# Shaping a minibinder against a bacterial alpha-amylase

The target is a bacterial alpha-amylase, or a portion of one: MQNPTLLQFFHWYYPDGSKLWPEVADRAAWLSEIGITMAWLPPCYKGDSGGYSVGYDSYDLFDLGEFDQKGSVATKYGDKQQLLAATEALRSHNVGVLLDVVLNHKMGADEKEAISVNRVNPDNRDEIYDEVVGCEAWTKFTFPARAGEFSKFVWDHKCFSGVDHIENPDENGVFKIINDYTARRLERPG

The starting binder: DDDDDDDITVVVDNDDVNAVVVVHNDPEKGLYLDVKPLEPPKQPVSRKGLFPPFHVLIPLDPPS

Backbone model:
Amino acid sequence: MQNPTLLQFFHWYYPDGSKLWPEVADRAAWLSEIGITMAWLPPCYKGDSGGYSVGYDSYDLFDLGEFDQKGSVATKYGDKQQLLAATEALRSHNVGVLLDVVLNHKMGADEKEAISVNRVNPDNRDEIYDEVVGCEAWTKFTFPARAGEFSKFVWDHKCFSGVDHIENPDENGVFKIINDYTARRLERPG
Amino acid sequence: DDDDDDDITVVVDNDDVNAVVVVHNDPEKGLYLDVKPLEPPKQPVSRKGLFPPFHVLIPLDPPS
Repeated sequence: MQNPTLLQFFHWYYPDGSKLWPEVADRAAWLSEIGITMAWLPPCYKGDSGGYSVGYDSYDLFDLGEFDQKGSVATKYGDKQQLLAATEALRSHNVGVLLDVVLNHKMGADEKEAISVNRVNPDNRDEIYDEVVGCEAWTKFTFPARAGEFSKFVWDHKCFSGVDHIENPDENGVFKIINDYTARRLERPG
Repeated sequence: DDDDDDDITVVVDNDDVNAVVVVHNDPEKGLYLDVKPLEPPKQPVSRKGLFPPFHVLIPLDPPS
């Protein structure tokens, strides 16, 4: 019947200032008229750069532009109410919505932790050096402004495999976290 | 399993990610996302932006 047609509804230079979600809402009917069946929206949650974040420096996936974190309530693209209006406009005109979700790292940790690491060859991530380095790293996410709304889960170094910056010694690179994670069998939710 | 369930759950387990994400589409609470790491964790945490993003496109609503 209708051919699947995907539109990426953002570009690299889209301006800051909470304009994208309103633009999506305004254009939803037109997208449907020209045959777009799916709209790819940029990451809709708070990134480390706050209101300037394109969205790939993910900080807090629970914060869709409703908590004052990283220097802004809104994301670059708008606040949560604007996002909801945009997705409803697309839905009401039978344009599907694809959310862009970054899963492989977080940025902007709230607190440092004392950890142990191995250095990794940045050009060959399978080459892990044997020396154990005691250091500090920004690995703990407490989301103080969200204050437990939606979830009380705290991410810490045990939630991650590695870091790209350590302190004491101060060093950039690729570092594998040595942790006492308990997992013979991770008990799965549900 | 309720056919009117608006939530979408995605589990990713590859070389760079071991995590679950849920898209909650709740009439009362609205849209929210929930991400939990699974063990063993495979995702790094970045201070300097060294790690390239791995991302997925998740439908807001189940296909009709």

Every structure here is predicted, and every verdict on binding is computed from those structures rather than measured.

## The long loop and the strand leading into it

Round 1 makes the binder mutation K48Y. This loop lysine rests against the target's D164, H165 and N172, and its backbone hydrogen-bonds to D164. The variant comes out about level in the prediction, so the starting design remains the parent, the best so far and the base for the next round. Tyrosine keeps the backbone bond and the packing on H165 and N172, which suggests that the charge matters little.

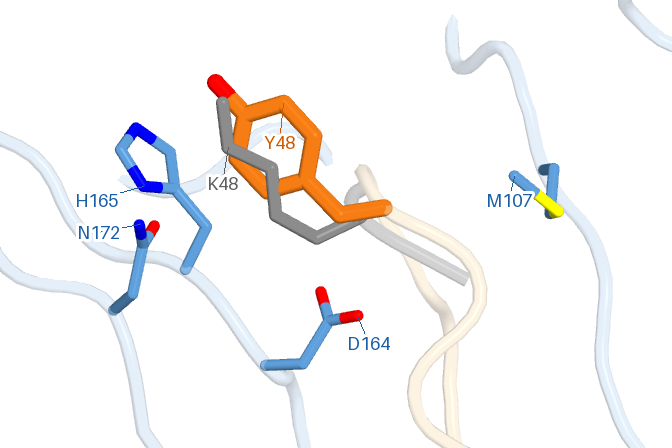
K48Y near target D164, H165 and N172, with the old side chain gray, the new one orange and target residues blue. Here and below, any dashes link polar atoms that lie close in one sampled model; some don't hold up in repeat predictions, and the text doesn't count them.

Round 2 tries Q43V. The glutamine touches target N104 and hydrogen-bonds to the backbone of C159, while its own backbone pairs with S161. The mutation comes out ahead in the prediction and joins the parent. Valine gives up the C159 bond, keeps the pairing and adds packing on target H105. Branched near the backbone, it favors an extended chain and may steady this strand-like stretch.

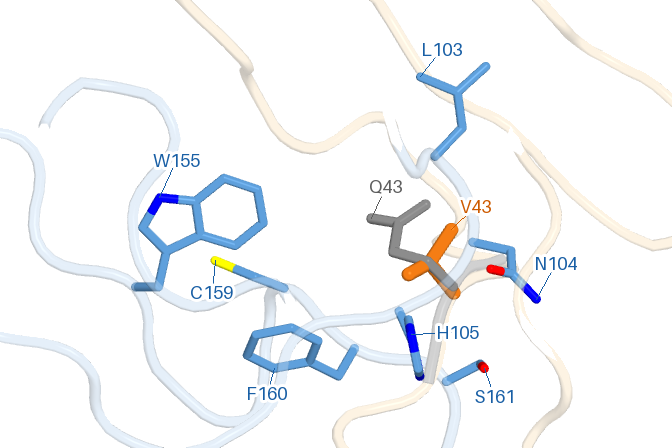
Q43V among target N104, H105, C159 and S161.

Round 3 is D34I+F51L. The aspartate, on the binder's third strand, lies against target F62, and the loop phenylalanine covers target V163 and D164. The pair falls far behind and is dropped. No reliable bound arrangement emerges, so contacts cannot explain the loss or assign it to either mutation.

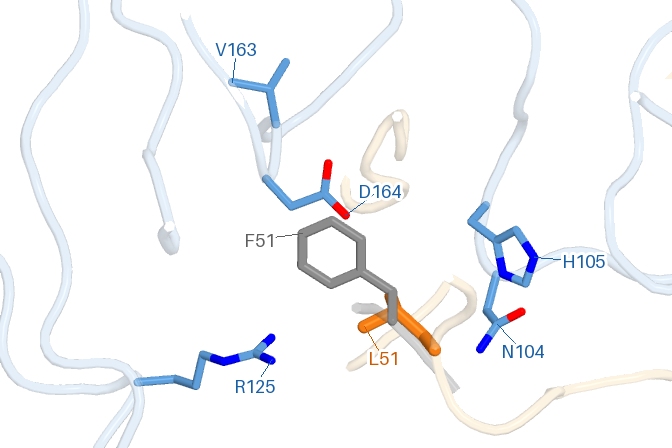
F51L near target R125, V163 and D164.

Round 4 changes loop neighbors, P44K+V45A. The proline touches target G162 and pairs with the backbone of K106, while the valine sits against target T139, F141 and F160. This design comes out ahead, and both mutations carry forward. The lysine adds hydrogen bonds to target S161 and the backbone of N104, plausibly helped by a backbone NH that proline lacks. The alanine lets go of F141 but stays on T139 and F160. Either change could account for the gain.

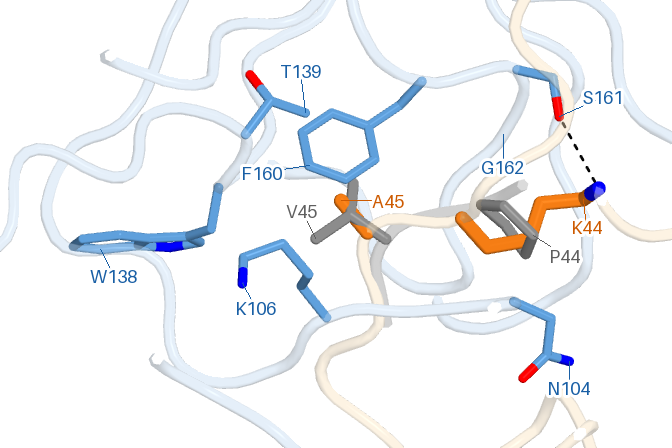
P44K+V45A beside target N104, K106, T139, F160 and S161.

Round 5 tests K44V+K48G. Binder K44 bonds to target N104, K106 and S161, and binder K48 leans on target D164, H165 and N172. The prediction puts the variant behind the parent. Valine keeps the backbone pairing but trades the S161 bond for contact with target H105, while glycine retains only its backbone bond to D164. Lost packing and a floppier loop are a possible cause.

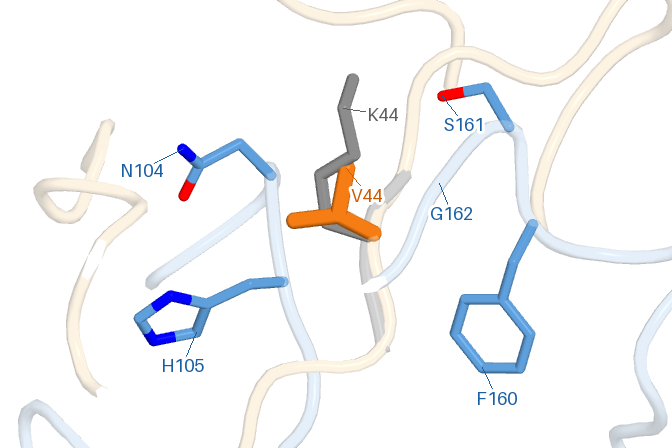
K44V beside target N104, H105, S161 and G162.

Round 6 combines A19V+R47K+L50R. The alanine, on the second strand, has no lasting target contact. In the loop, the arginine lies on target W138 and H165, and the leucine on D164 and G173. The trio comes out ahead and becomes the parent. Binder V19 now reaches target L103, and K47 preserves the old arginine's contacts. Binder R50 adds target V174 and a hydrogen bond to the G173 backbone. Elsewhere, binder D16 forms a salt bridge with target R125. Better burial of L103 and a better anchored loop may both contribute.

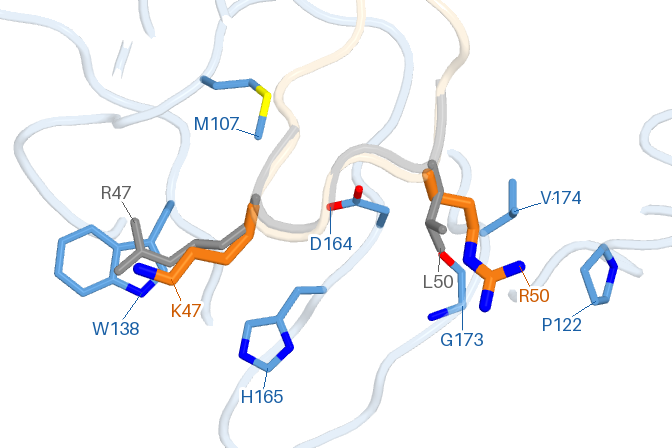
R47K+L50R with target W138, H165, G173 and V174.

Round 7 makes V19M+K42V+A45V. The valine touches target L103, the lysine's backbone bonds to target S161, and the alanine meets target T139 and F160. The result lands far behind, leaving the parent in place. The S161 bond survives, binder M19 reaches target W155, and binder V45 regains target F141, but binder Y32 and L33 lose touch with target F62 and Y45, respectively. Added bulk may shift how the binder sits, though no single mutation can be blamed.

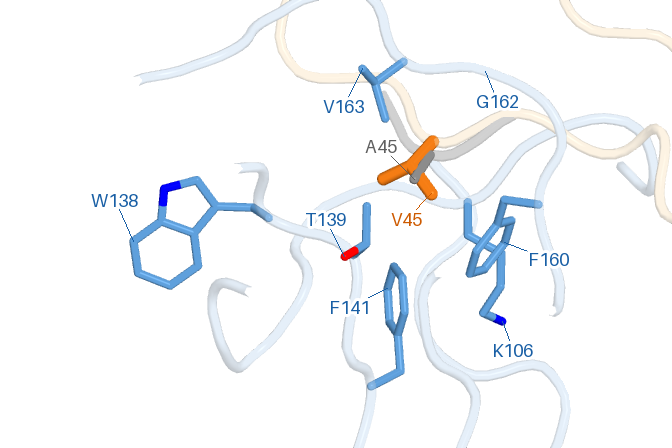
A45V against target T139, F141 and F160.

## The strands and the hydrophobic surface they cover

Round 8 rewrites the third strand with L33W+D34Y+V35F. The leucine nestles against target Y45, L61 and L64, the aspartate against F62, and the valine against L61 and W155. This variant comes out far behind in the prediction. Yet the tryptophan extends to target C44, L99 and V101, the tyrosine stays on F62, and the phenylalanine reaches target L103, which binder V21 no longer touches. The contacts offer no clear explanation, though the rings may crowd an already filled surface.

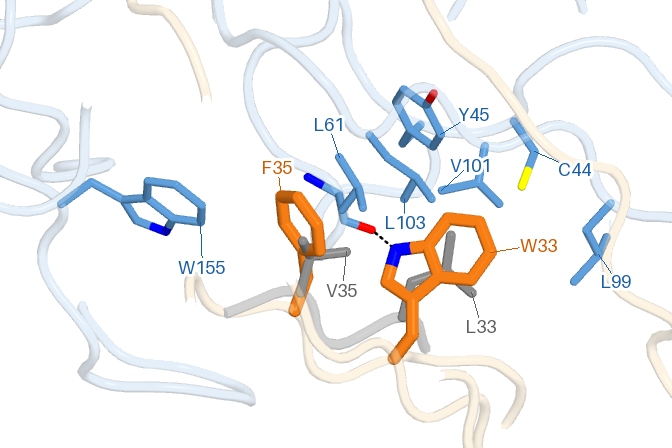
L33W+V35F among target Y45, L61, L99, L103 and W155.

Round 9 tries I58E on the fourth strand, where isoleucine lies against target V101 and pairs with the backbone of L99. It finishes far behind the parent, and the binder can no longer be placed with confidence. The likely reason is the cost of burying a charge among hydrophobic side chains.

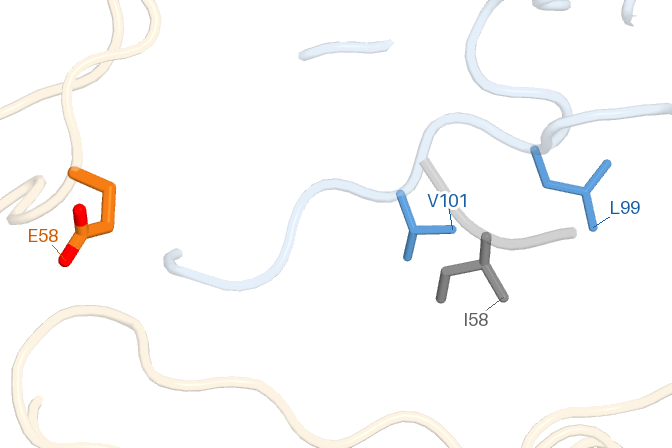
I58E, overlaid on the parent's pose, near target L99 and V101.

## The loop and its flanks

Round 10 is V22T+K44V+R50K. The second-strand valine makes no consistent target contact, the lysine bonds to target N104, K106 and S161, and the arginine engages target D164, G173 and V174. The prediction is roughly a tie, so the parent stays. The threonine remains out of contact, and the S161 bond, the G173 and V174 contacts and binder D16's salt bridge all disappear. These look dispensable, which makes K48G the likelier source of the loss in round 5.

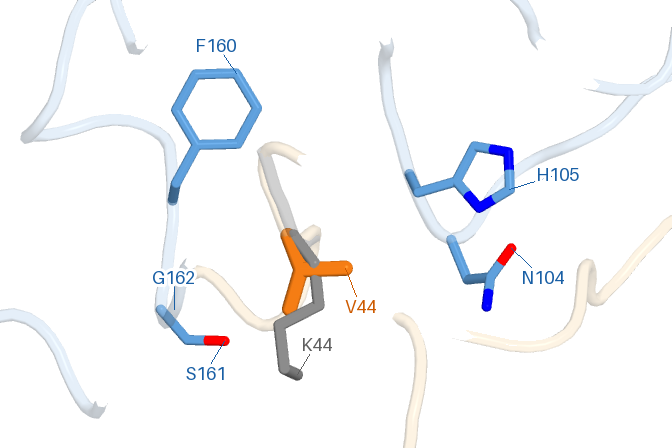
K44V next to target N104, H105 and S161.

Round 11 pairs V17A+K48Y. The valine, on the second strand, touches target L103 and N104, and the lysine touches target H165 and N172. The variant comes out about even and is not kept. Alanine still reaches L103 and tyrosine reproduces the lysine's contacts, so both positions seem to have some latitude.

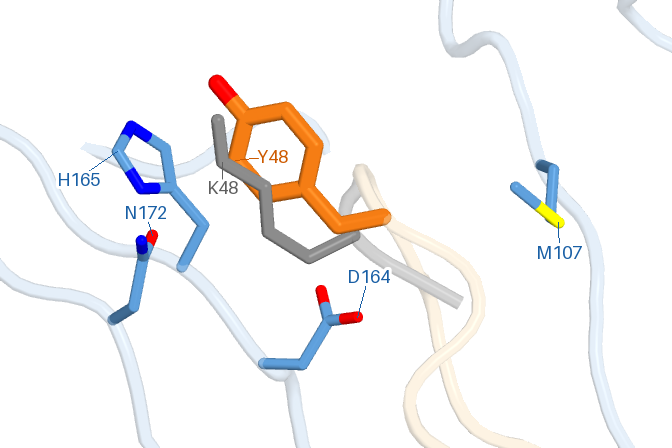
K48Y alongside target D164, H165 and N172.

Round 12 tests D34I+A45T+S46L. The aspartate rests on target F62 and the alanine on T139 and F160, while the serine touches target M107 and hydrogen-bonds to D164. This design comes out behind. Isoleucine stays on F62, and threonine adds target F141 and bonds to the K106 and W138 backbones. Leucine presses against D164 but has no hydroxyl to offer it. That lost bond or the bulk at binder position 45 could be responsible, as could D34I, shared with round 3.

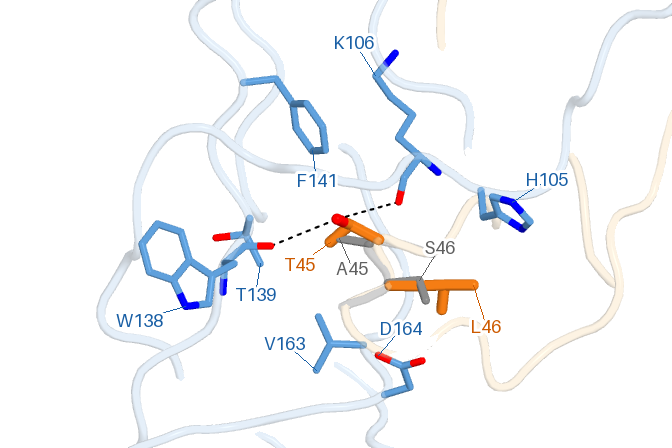
A45T+S46L with target K106, W138, F141 and D164.

Round 13 makes P37A+P41D+A45S. Binder P37, on the third strand, sits on target F153, W155 and C159. In the loop, P41 meets target C159, F160 and Y181, and A45 meets T139 and F160. The prediction leaves this variant far behind. Serine adds a bond to the target's W138 backbone, but the new alanine and aspartate only graze the target. The prolines probably supply both nonpolar packing and a stiff entry into the loop.

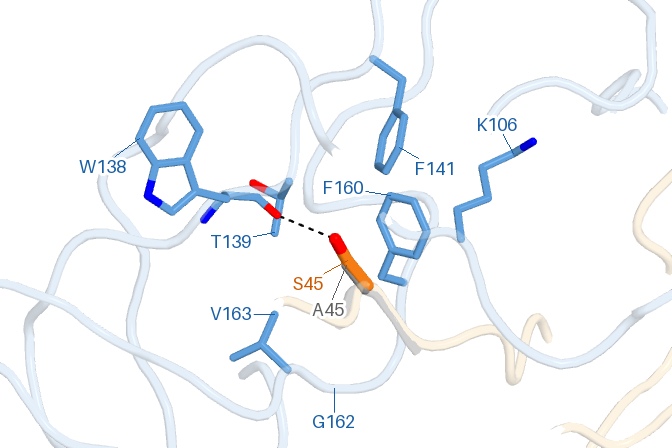
A45S near target W138, T139 and F160.

Round 14 tries V17A+K36E. The valine contacts target L103 and N104, and the third-strand lysine lies along target F153. The two designs finish about level, and the parent is retained. Alanine again keeps L103, while glutamate exchanges F153 for a salt bridge with target R188, apparently an even trade.

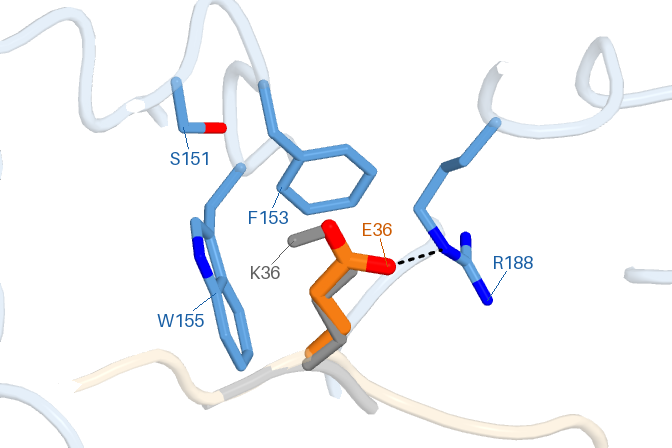
K36E with target F153 and R188.

Round 15 combines L31E+P40M+A45Y. The third-strand leucine lies against target L64 and L84, the proline has no persistent contact, and the alanine faces target T139 and F160. The variant comes out far behind, with no trustworthy model of the complex. A charge on a hydrophobic patch or a large ring in alanine's place could each explain that.

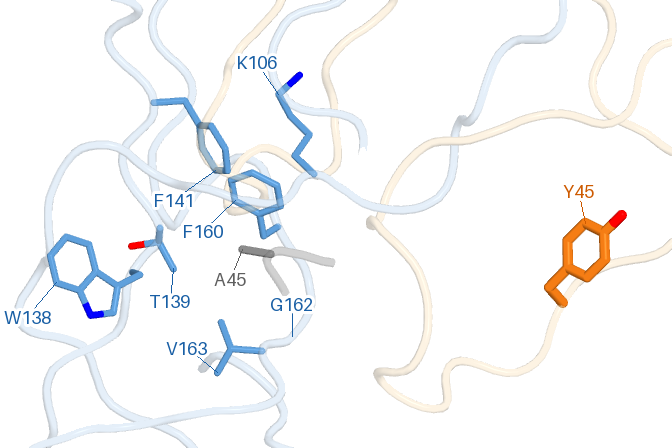
A45Y, overlaid on the parent's pose, near target T139, F141 and F160.

## Polar and aromatic contacts along the strands

Round 16 tests H55R on the fourth strand. The histidine touches target Y56, D100 and V102 and hydrogen-bonds to D100. The prediction hardly moves, so histidine stays. Arginine forms a salt bridge with D100 and a hydrogen bond with Y56, suggesting that either residue can partner the target's acid.

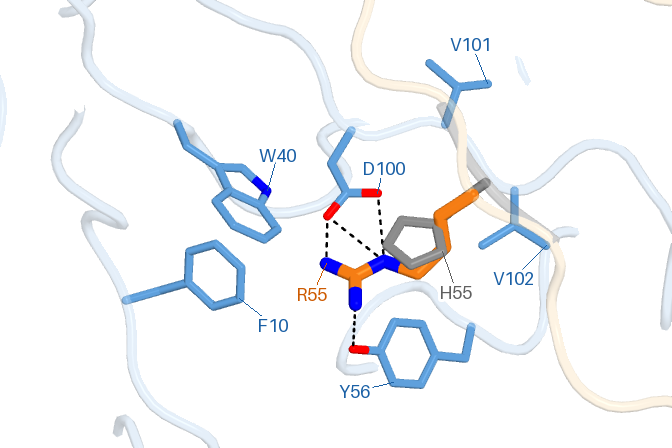
H55R beside target Y56, D100 and V102.

Round 17 is Y32W+E39V+P40Y. The third-strand tyrosine rests on target F62 and F150, while neither loop residue has a steady partner in the parent. The set falls far behind. Tryptophan keeps the same neighbors and both new loop residues reach target Y181, but binder K29, K36 and V43 lose target F150, F153 and W155, respectively. The new packing may come at the expense of the surrounding fit.

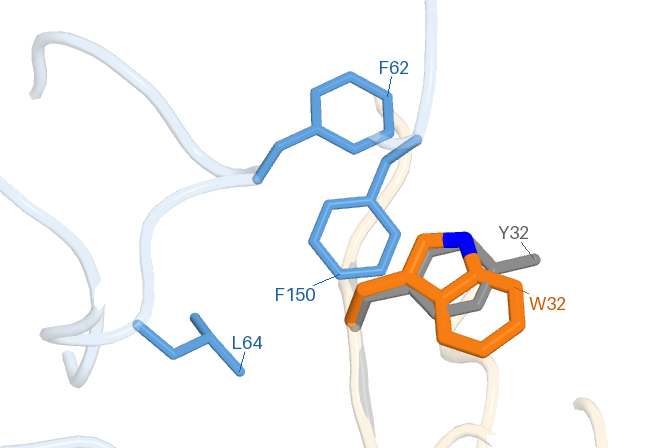
Y32W with target F62, L64 and F150.

Round 18 makes D16F+K36L+H55W. The loop aspartate forms a salt bridge with target R125, the lysine touches target F153, and the histidine bonds to target D100. The variant comes out behind in the prediction. Phenylalanine merely brushes target N104, leucine finds no stable contact, and tryptophan keeps histidine's packing without its hydrogen bond. Since the R125 bridge and the lysine's F153 contact both vanish harmlessly in round 14, an unsatisfied D100 is a reasonable suspect.

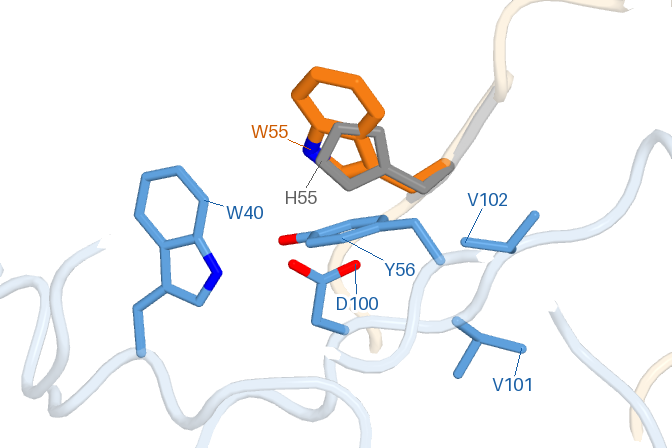
H55W beside target Y56, D100 and V102.

## The whole interface

The best design is the parent from round 6, carrying A19V+Q43V+P44K+V45A+R47K+L50R. It comes out far ahead of the start in the prediction, and its interface is modelled with confidence.

Its sequence: DDDDDDDITVVVDNDDVNVVVVVHNDPEKGLYLDVKPLEPPKVKASKKGRFPPFHVLIPLDPPS

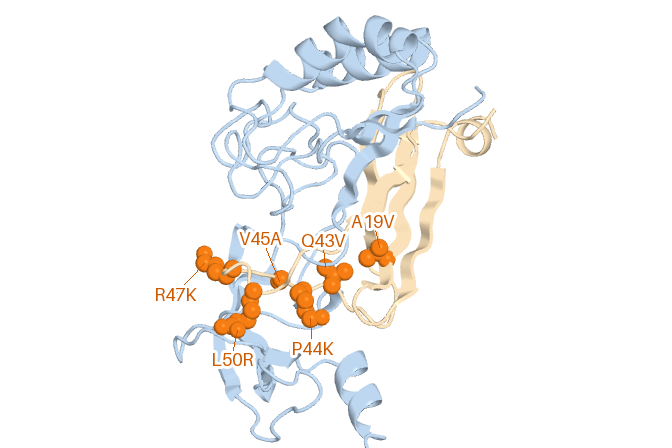
The final complex, with the target pale blue, the binder pale orange and side chains that differ from the start as orange spheres.

The predictions favor a binder that pairs backbones with this target. Binder positions 43 to 46 bond to target N104, K106, S161 and G162, and positions 54 to 60 run alongside target V97 to L103. Valine is preferred to glutamine at binder position 43, the only gain traced to a single mutation. Position 45 appears to suit alanine, although every change there comes with other mutations.

They also favor hydrophobic cover of moderate size: binder valines around target L103, L31 and L33 on target L64, I58 on target V101, and P37 and P41 around target C159. The target's acids seem to want hydrogen-bond donors, such as serine at binder position 46 for D164, and histidine or arginine at 55 for D100. Binder positions 17, 36, 44, 48 and 50 tolerate some variety.

The clearest thing to avoid is an acid at binder position 58. Combined mutations also argue against an acid at 31, glycine at 48, replacing the prolines at 37 and 41, and loading the third strand with larger aromatic rings, which can touch more of the target while predicted binding gets worse.